The target is DNA polymerase III subunit chi from Sulfuriferula.

Target sequence: MTRVDFYSNATDKLELARLIIQKAHRQGLSIMVHSTDQQALGELDRRLWSDPATSFLPHCSTEAAHAAQTPVVLGADIGDLSHNDVLINLNDTTPGFFSRFERLIEIVSLDETDRETARQRWVFYKQRGYAMSNHDMSKK

Starting minibinder sequence: SVEILQERLKIVDEAYKYYKAEAEAAAEDEDEDEDEDGEENYKFYKRTIKALLLLAKALKEPLRYYYENGRLPQ

A model of the two together, with the target as the first chain:
């Protein structure tokens, strides 16, 4: 059953996503980052390419020909890919395929609109009985 | 751009060398009875190496097209 982890009060969603990807990748886990915002995906891609060789994360679009064999994929739809360990949601809506993953990561910024939509997603998961936790990034 | 692809291919080659060395070190520490973390690390490195080789191929294809045609595909 999917475990849902919220990271609240994130000052930089993409940097937090990058750090979570790094940790999961070092554990040998498959990762999808979900977004329909092409600018956000492009900036995350730029940051991942800027990592040093000792921490570089092989990654590609969910639509790339080699996506099935790439541990980190970025995109809007999982399609037929078999990634099932970690889903990082950068959208303000719940992707319909989230329950295929062992772990769903929700990242919530300091923006009030973002907090409101995230609260709606929290209620949705809680009402469905998913195991949930919140990591308050302001305490770091 | 051609320059971005060339730079990315260099990044992938450097990462490949790093992960290959890590996989070789993990194989030398082959006490399979010690823990599952050692086996998981080795599998992780090998999987990452495979992904890097595929990524390198994906970067080389548009560069080859450019060298043959004077422009990048699409």
């Amino acid at each position: 059953m999917t475990r849902v982890d919220f990271y609240s009060n994130a000052t930089d969603k993409l940097e937090l996503a990058r750090l979570i990807i790094q940790k999961a990748h070092r554990q040998g886990l498959s990762i999808m980052v979900h977004s329909t915002d092409q600018q956000a995906l492009g900036e995350l891609d730029r940051r991942l390419w800027s990592d040093p060789a000792t921490s570089f994360l092989p990654h590609c679009s969910t639509e790339a020909a080699h996506a099935a064999q790439t541990p980190v994929v970025l995109g809007a739809d999982i399609g037929d890919l078999s990634h099932n360990d970690v889903l990082i949601n950068l959208n303000d809506t719940t992707p319909g395929f989230f329950s295929r993953f062992e772990r769903l990561i929700e990242i919530v910024s300091l923006d009030e609109t973002d907090r409101e939509t995230a609260r709606q997603r929290w209620v949705f998961y809680k009402q469905r009985g998913y195991a949930m936790s919140n990591h308050d990034m302001s305490k770091k | 751009s051609v320059e971005i692809l060339q730079e990315r291919l260099k990044i992938v080659d450097e990462a490949y060398k790093y992960y290959k060395a890590e996989a070789e070190a993990a194989a030398e520490d082959e006490d399979e009875d010690e823990d599952e973390d050692g086996e998981e690390n080795y599998k992780f490195y090998k999987r990452t190496i495979k992904a890097l080789l595929l990524l390198a191929k994906a970067l080389k294809e548009p560069l080859r097209y450019y060298y043959e045609n004077g422009r990048l595909p699409q």

All structures and effects here are computed rather than measured, with each outcome drawn from a comparison of predicted interfaces.

## Variant 1: F44M and L52Q

Modeling suggests that with F44M and L52Q the binder loses much of its affinity. In the starting design, our first parent, both residues sit on helix 2: F44 lies against target H25, R26 and G28, and L52 against target F56 and P58. The variant cannot be placed reliably, so there are no new contacts to read. A polar amide on that hydrophobic patch is a plausible culprit, but the two replacements aren't separated.

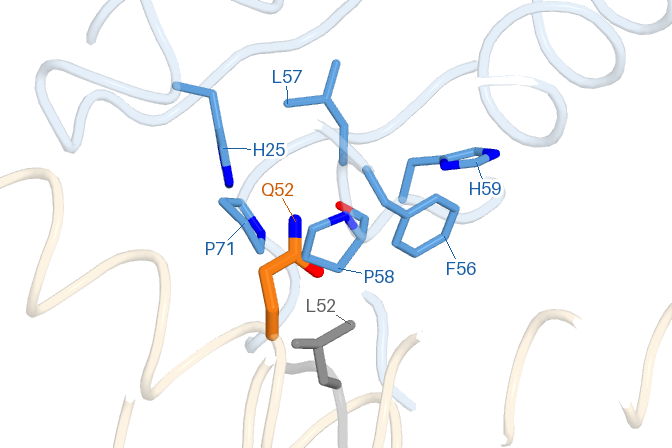
L52Q laid onto the parent's pose near target H25, F56, P58 and H59, with the old side chain gray, the new one orange and target residues blue. The close-ups each come from a single predicted structure, whose polar contacts are dashed; the discussion ignores those that don't recur across predictions.

## Variant 2: D29N

D29N gives a binder predicted to be tighter than the parent. This loop position has no lasting target contact as either aspartate or asparagine. Elsewhere, binder Y19 and R47 gain hydrogen bonds to the backbones of target T54 and R26, respectively. Removing a negative charge may let the helices settle differently, though the contacts don't show how. D29N is carried forward.

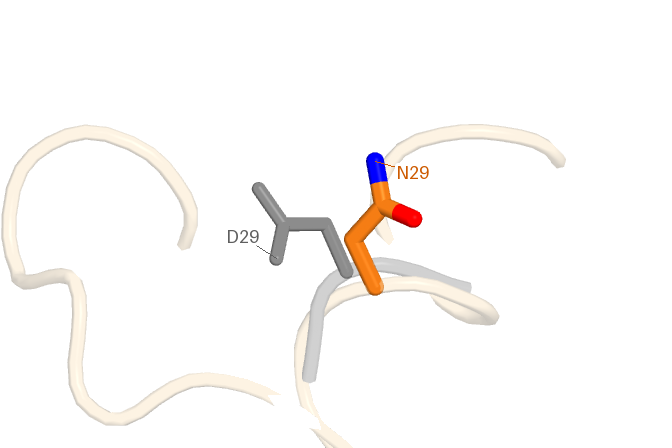
D29N, with the old binder laid onto the new pose and no target residue near enough to draw.

## Variant 3: R8V and A15F

What R8V and A15F do, basically, is cut predicted binding sharply. On the parent's helix 1, R8 forms a salt bridge with target D45 and leans on target W49, while A15 fits against target A53 and F56. The variant docks differently, with neither new residue engaged. Valine cannot supply the charge, and phenylalanine may be too big for alanine's spot, so either could be responsible.

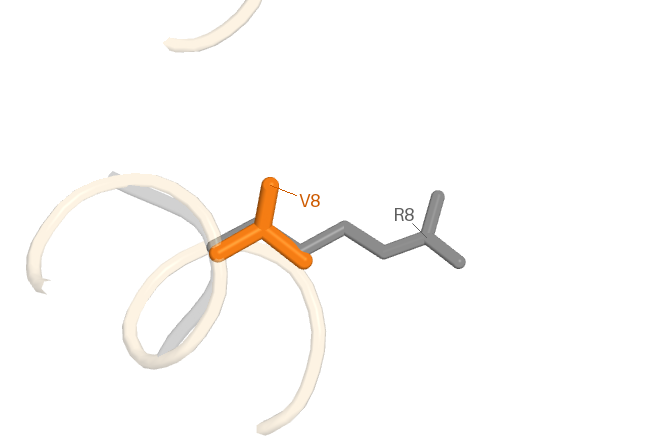
R8V, with the parent superimposed on the new pose and no target residue within drawing range.

## Variant 4: Y19N

The model suggests that Y19N strongly hinders recognition of the target. Binder Y19 reaches from helix 1 to hydrogen bond with the backbone of target T54, whereas N19 finds no stable partner and the binding pose changes. Asparagine can hydrogen bond too, but it is much shorter, and this parent may depend on the tyrosine's reach.

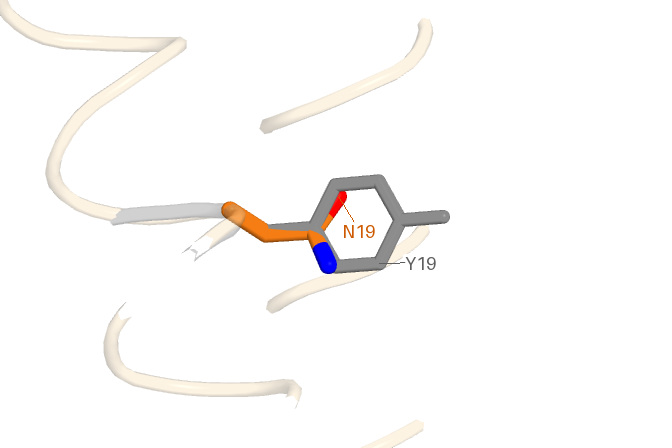
Y19N, with the parent overlaid on the new pose and no target residue close enough to show.

## Variant 5: R8Q and R47H

With R8Q and R47H, modeling points to a large loss of affinity. Binder R8 gives up target D45 and W49, and R47 on helix 2 gives up target G28 and its hydrogen bond to the backbone of target R26. The binder shifts, and neither replacement holds a contact. Both are shorter than arginine and mostly uncharged, which could explain it, although I can't divide the blame.

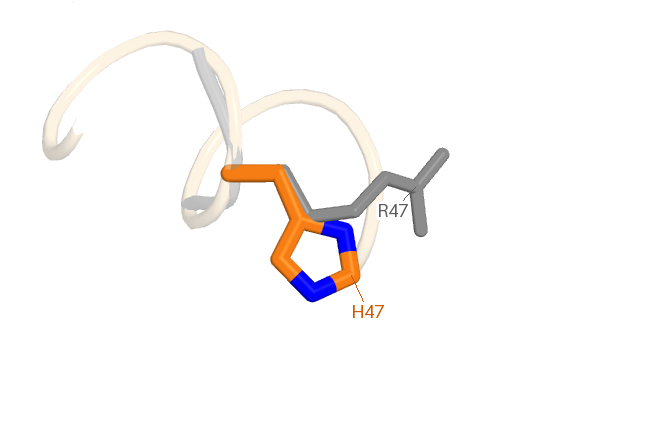
R47H, with the parent laid onto the new pose and no target residue near enough to appear.

## Variant 6: A51P

A51P comes out on par with the parent in predicted binding. On helix 2, proline sits against target P58 and P71 just as alanine does. Binder Y19 moves its backbone hydrogen bond from target T54 to F56, and binder R47 gains one to the backbone of target H25. Proline usually strains a helix, but its compact ring seems to fit here. The parent keeps A51.

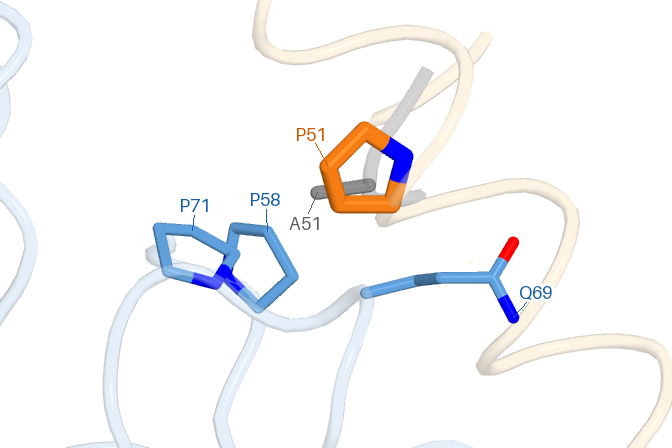
A51P beside target P58, Q69 and P71.

## Variant 7: L55P

The predicted effect of L55P is to reduce binding severely. Binder L55, on helix 2, spans target W49, F56 and P58, while proline only grazes target H66. That histidine also trades contact with binder A58 for binder L54, and binder Y19 gains a hydrogen bond to the backbone of target F56. Proline probably leaves the aromatic patch poorly covered, and it may distort the helix too.

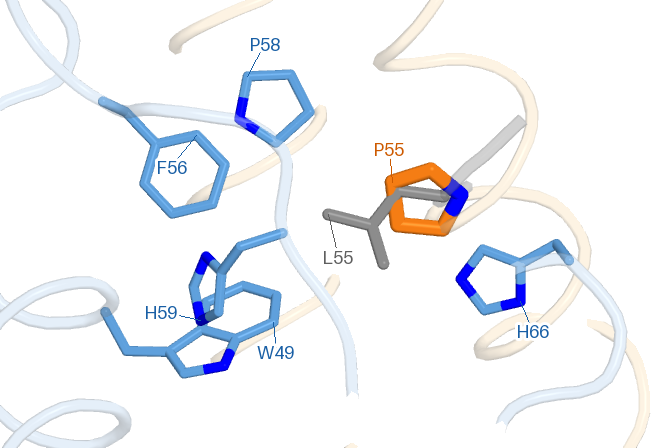
L55P with target W49, F56, P58, H59 and H66.

## Variant 8: Y19G and L54V

According to the model, Y19G with L54V badly impairs recognition. In the parent, Y19 bonds to the backbone of target T54 and L54 rests on target Q69, but the variant yields no trustworthy complex. Glycine removes the side chain and tends to destabilize helices, while valine is a milder trim. That makes Y19G my suspect, though this pair alone can't establish it.

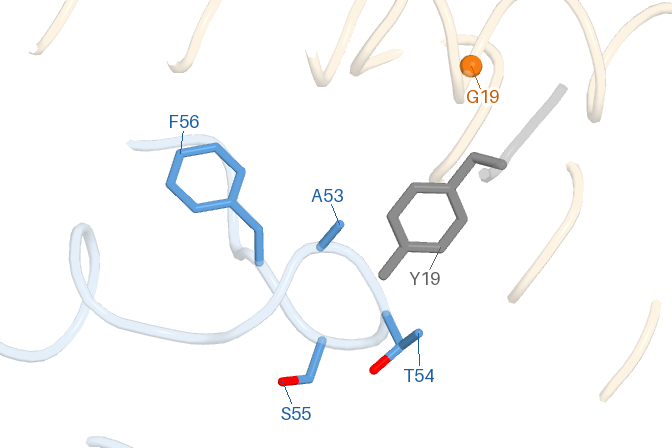
Y19G laid onto the parent's pose, near target A53, T54, S55 and F56.

## Variant 9: I11G and Y19V

Modeling suggests that affinity falls steeply upon I11G and Y19V. The parent's I11, on helix 1, covers target W49 and F56, and its Y19 bonds to the backbone of target T54. The variant adopts another pose in which neither position stays in contact. Glycine offers no side chain for the aromatic rings and valine has no hydroxyl, so both losses may contribute.

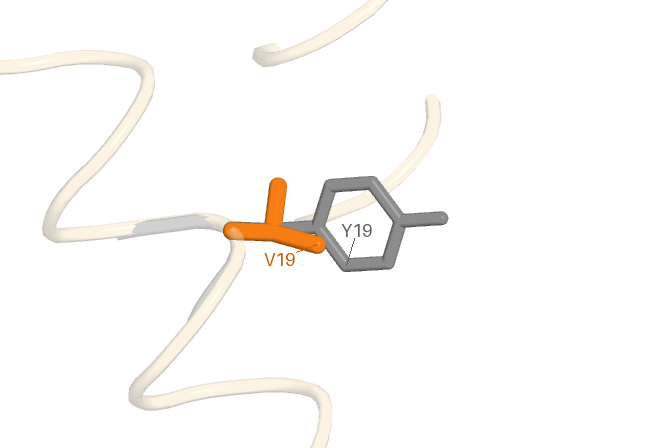
Y19V, with the parent superimposed on the new pose and no target residue close enough to draw.

## Variant 10: A51V

A51V is predicted to bind far more loosely than the parent. Binder A51 nestles against target P58 and P71, but with valine those contacts disappear and the binder docks another way. Since proline is tolerated here, size alone is a poor explanation. More likely it is shape: valine branches right beside the backbone and may push into the target where proline's ring folds back.

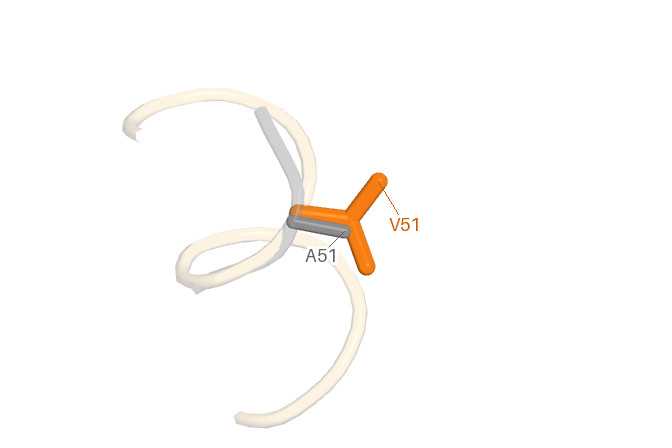
A51V, with the parent overlaid on the new pose and no target residue in drawing range.

## Variant 11: A15P and L59Y

What A15P and L59Y do in the prediction is greatly weaken binding. The parent's A15 touches target A53 and F56, and its L59 on helix 2 only brushes target W49. No dependable pose emerges for the variant. Proline could bend helix 1, or tyrosine could crowd the edge of the interface, and the result doesn't distinguish them.

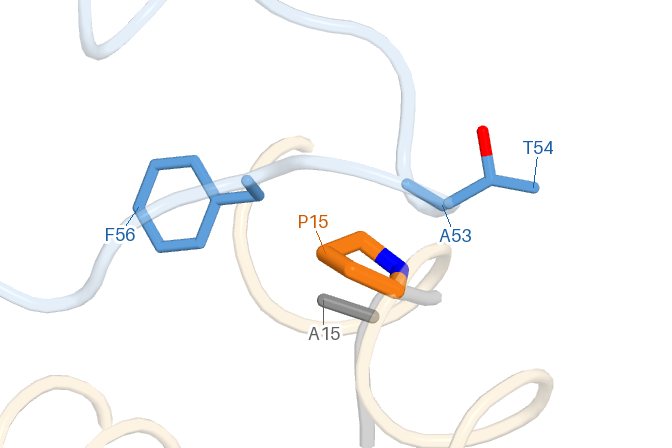
A15P laid onto the parent's pose, beside target A53, T54 and F56.

## Variant 12: E14A and L54V

The model suggests that E14A with L54V enhances recognition. Binder position 14, on helix 1, just skims target A53 before and after. On helix 2, L54 contacts target Q69, while V54 contacts both Q69 and H66. Valine may fit that loop more snugly, and alanine removes a charge while favoring the helix, but neither is tested alone. This also adds to the suspicion on Y19G in variant 8. Both replacements join D29N in the parent.

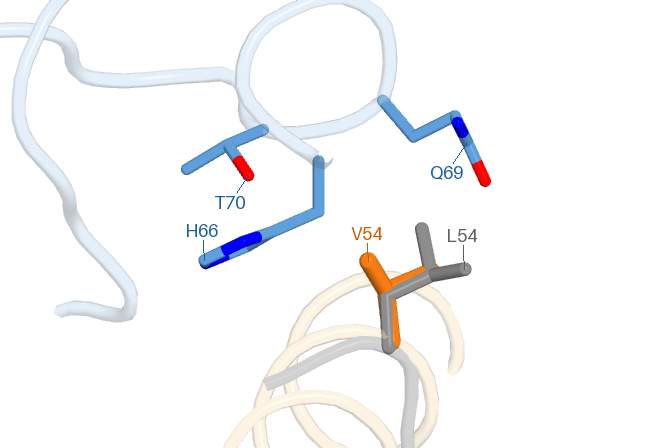
L54V with target H66, Q69 and T70.

## Variant 13: F44H

With F44H, the binder retains roughly the same modeled affinity. Binder F44 lies against target H25 and R26, and histidine keeps only R26. A smaller, more polar ring appears sufficient here, perhaps because it still offers the arginine a flat face. The parent keeps F44.

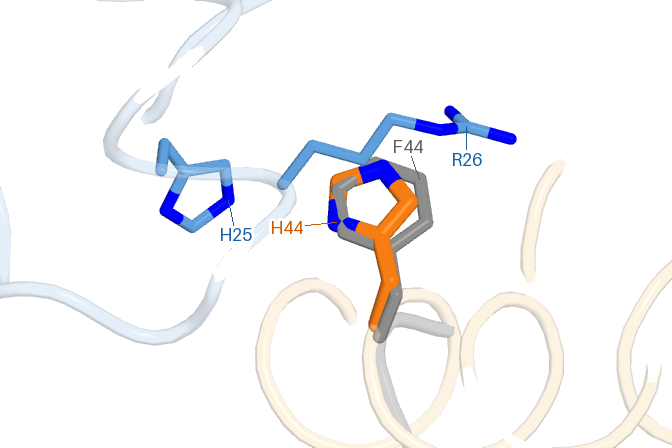
F44H next to target H25 and R26.

## Variant 14: L53K

L53K is predicted to bind about as tightly as the parent. Although position 53 is on binder helix 2 between two interface residues, neither leucine nor lysine makes a lasting target contact. Neighbors in a helix point in different directions, so the new charge probably stays clear of the interface. It isn't carried forward.

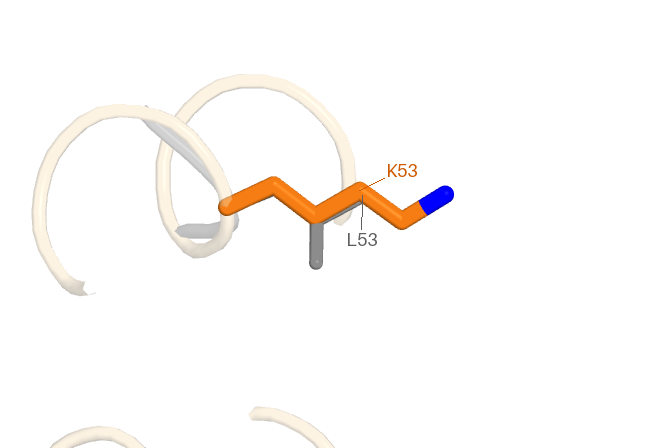
L53K, with no target residue near enough to show.

## Variant 15: Y19N and L55Q

What Y19N and L55Q do, basically, is leave predicted binding about where it was. Binder N19 loses the hydrogen bond to target T54 and only grazes target A53, which binder A15 no longer contacts. Binder Q55 loses target P58, but it still covers target W49 and F56 and adds a hydrogen bond to the backbone of target H59.

Compare variant 4, where Y19N alone is very costly in the model. The glutamine's hydrogen bond may compensate, or the parent may be more forgiving now that it carries E14A and L54V. Neither Y19N nor L55Q is kept.

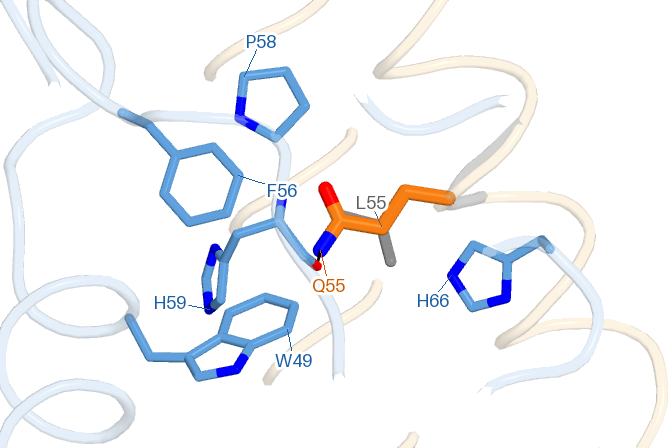
L55Q among target W49, F56, P58, H59 and H66.

## Variant 16: V2I and F44H

The model suggests that V2I with F44H makes little difference to recognition. Binder position 2, at the start of helix 1, has no consistent target contact with either side chain. Binder H44 again keeps target R26 and loses target H25, as with F44H alone. The parent stays the same.

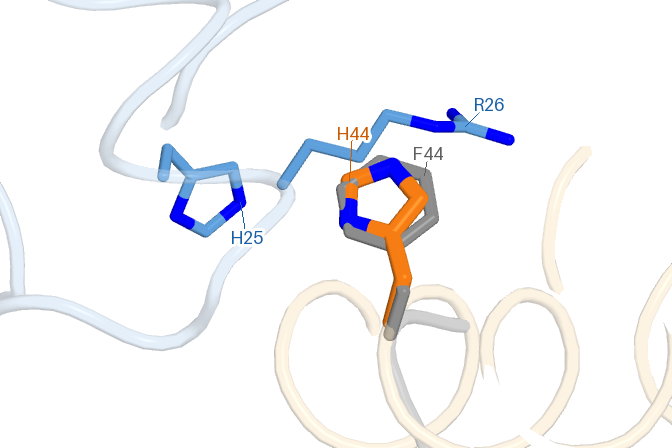
F44H in the V2I variant, with target H25 and R26.

## Variant 17: D31E and F44H

Modeled affinity holds about steady upon D31E and F44H. D31E lengthens an acidic side chain in the binder's loop, which engages the target in neither form. Binder H44 once more rests on target R26 without the phenylalanine's contact to target H25. Neither replacement is adopted.

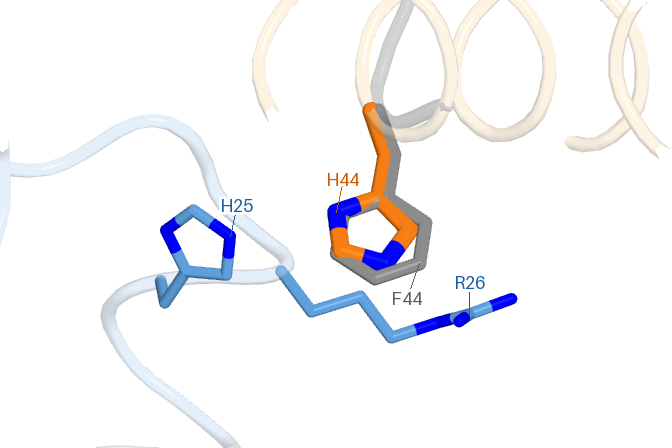
F44H in the D31E variant, with target H25 and R26.

## Variant 18: N29D and N41D

N29D with N41D is predicted to be on par with the parent. On binder helix 2, the hydrogen bond from N41 to target R26 becomes a salt bridge from D41. Binder position 29 returns to aspartate, still without a steady target contact. Given variant 2, the salt bridge might offset a cost of that reversal, or both changes might be neutral in this parent. Neither is kept.

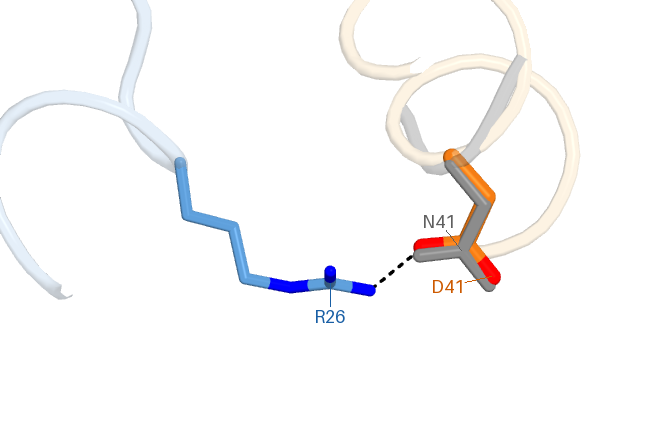
N41D beside target R26.

## The resulting design

The best design overall is variant 12, which carries E14A, D29N and L54V. It is predicted to bind far better than the start, and its interface is modeled with confidence.

Final sequence: SVEILQERLKIVDAAYKYYKAEAEAAAENEDEDEDEDGEENYKFYKRTIKALLVLAKALKEPLRYYYENGRLPQ

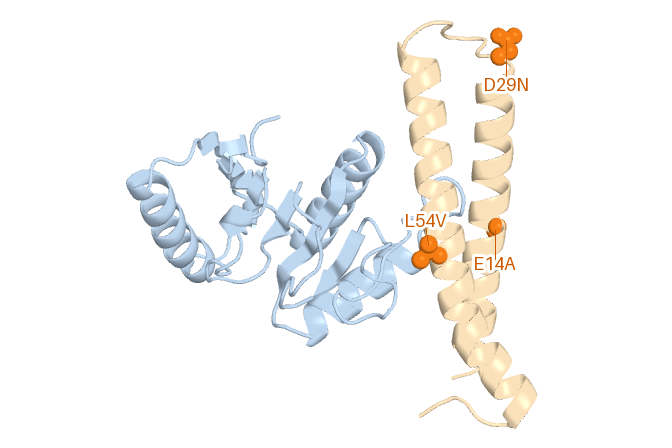
The whole final complex, with the target pale blue, the binder pale orange and side chains that differ from the start as orange spheres.

## What this target wants

The predictions favor a largely hydrophobic face, spread over two helices, that covers target W49, F56 and P58. Binder I11, V12, A15, L52 and L55 supply it. Position 55 seems to need a side chain long enough to reach the aromatic rings: glutamine is tolerated alongside Y19N, while proline is not. Binder position 51, against target P58 and P71, favors compact alanine or proline over branched valine.

Around that core, the favored design has polar side chains with reach. Binder R8 pairs with target D45, while binder Y19 and R47 bond to the target backbone at T54 and R26. Binder N41 and T48 add hydrogen bonds to target R26 and H25. The arginines are only replaced in paired changes, and the need for Y19 depends on context. At the rim, binder position 44 accepts phenylalanine or histidine, and V54, introduced together with A14, sits against target H66 and Q69. Even the binder's loop is worth attention, since D29N improves predicted binding without a steady contact of its own.

The predictions argue against valine at binder position 51 and proline at 55. With less certainty, because the evidence comes from pairs, they also discourage shortening the binder's R8 or R47, putting glycine at 11 or 19, bulk or proline at 15, or a polar residue at 52.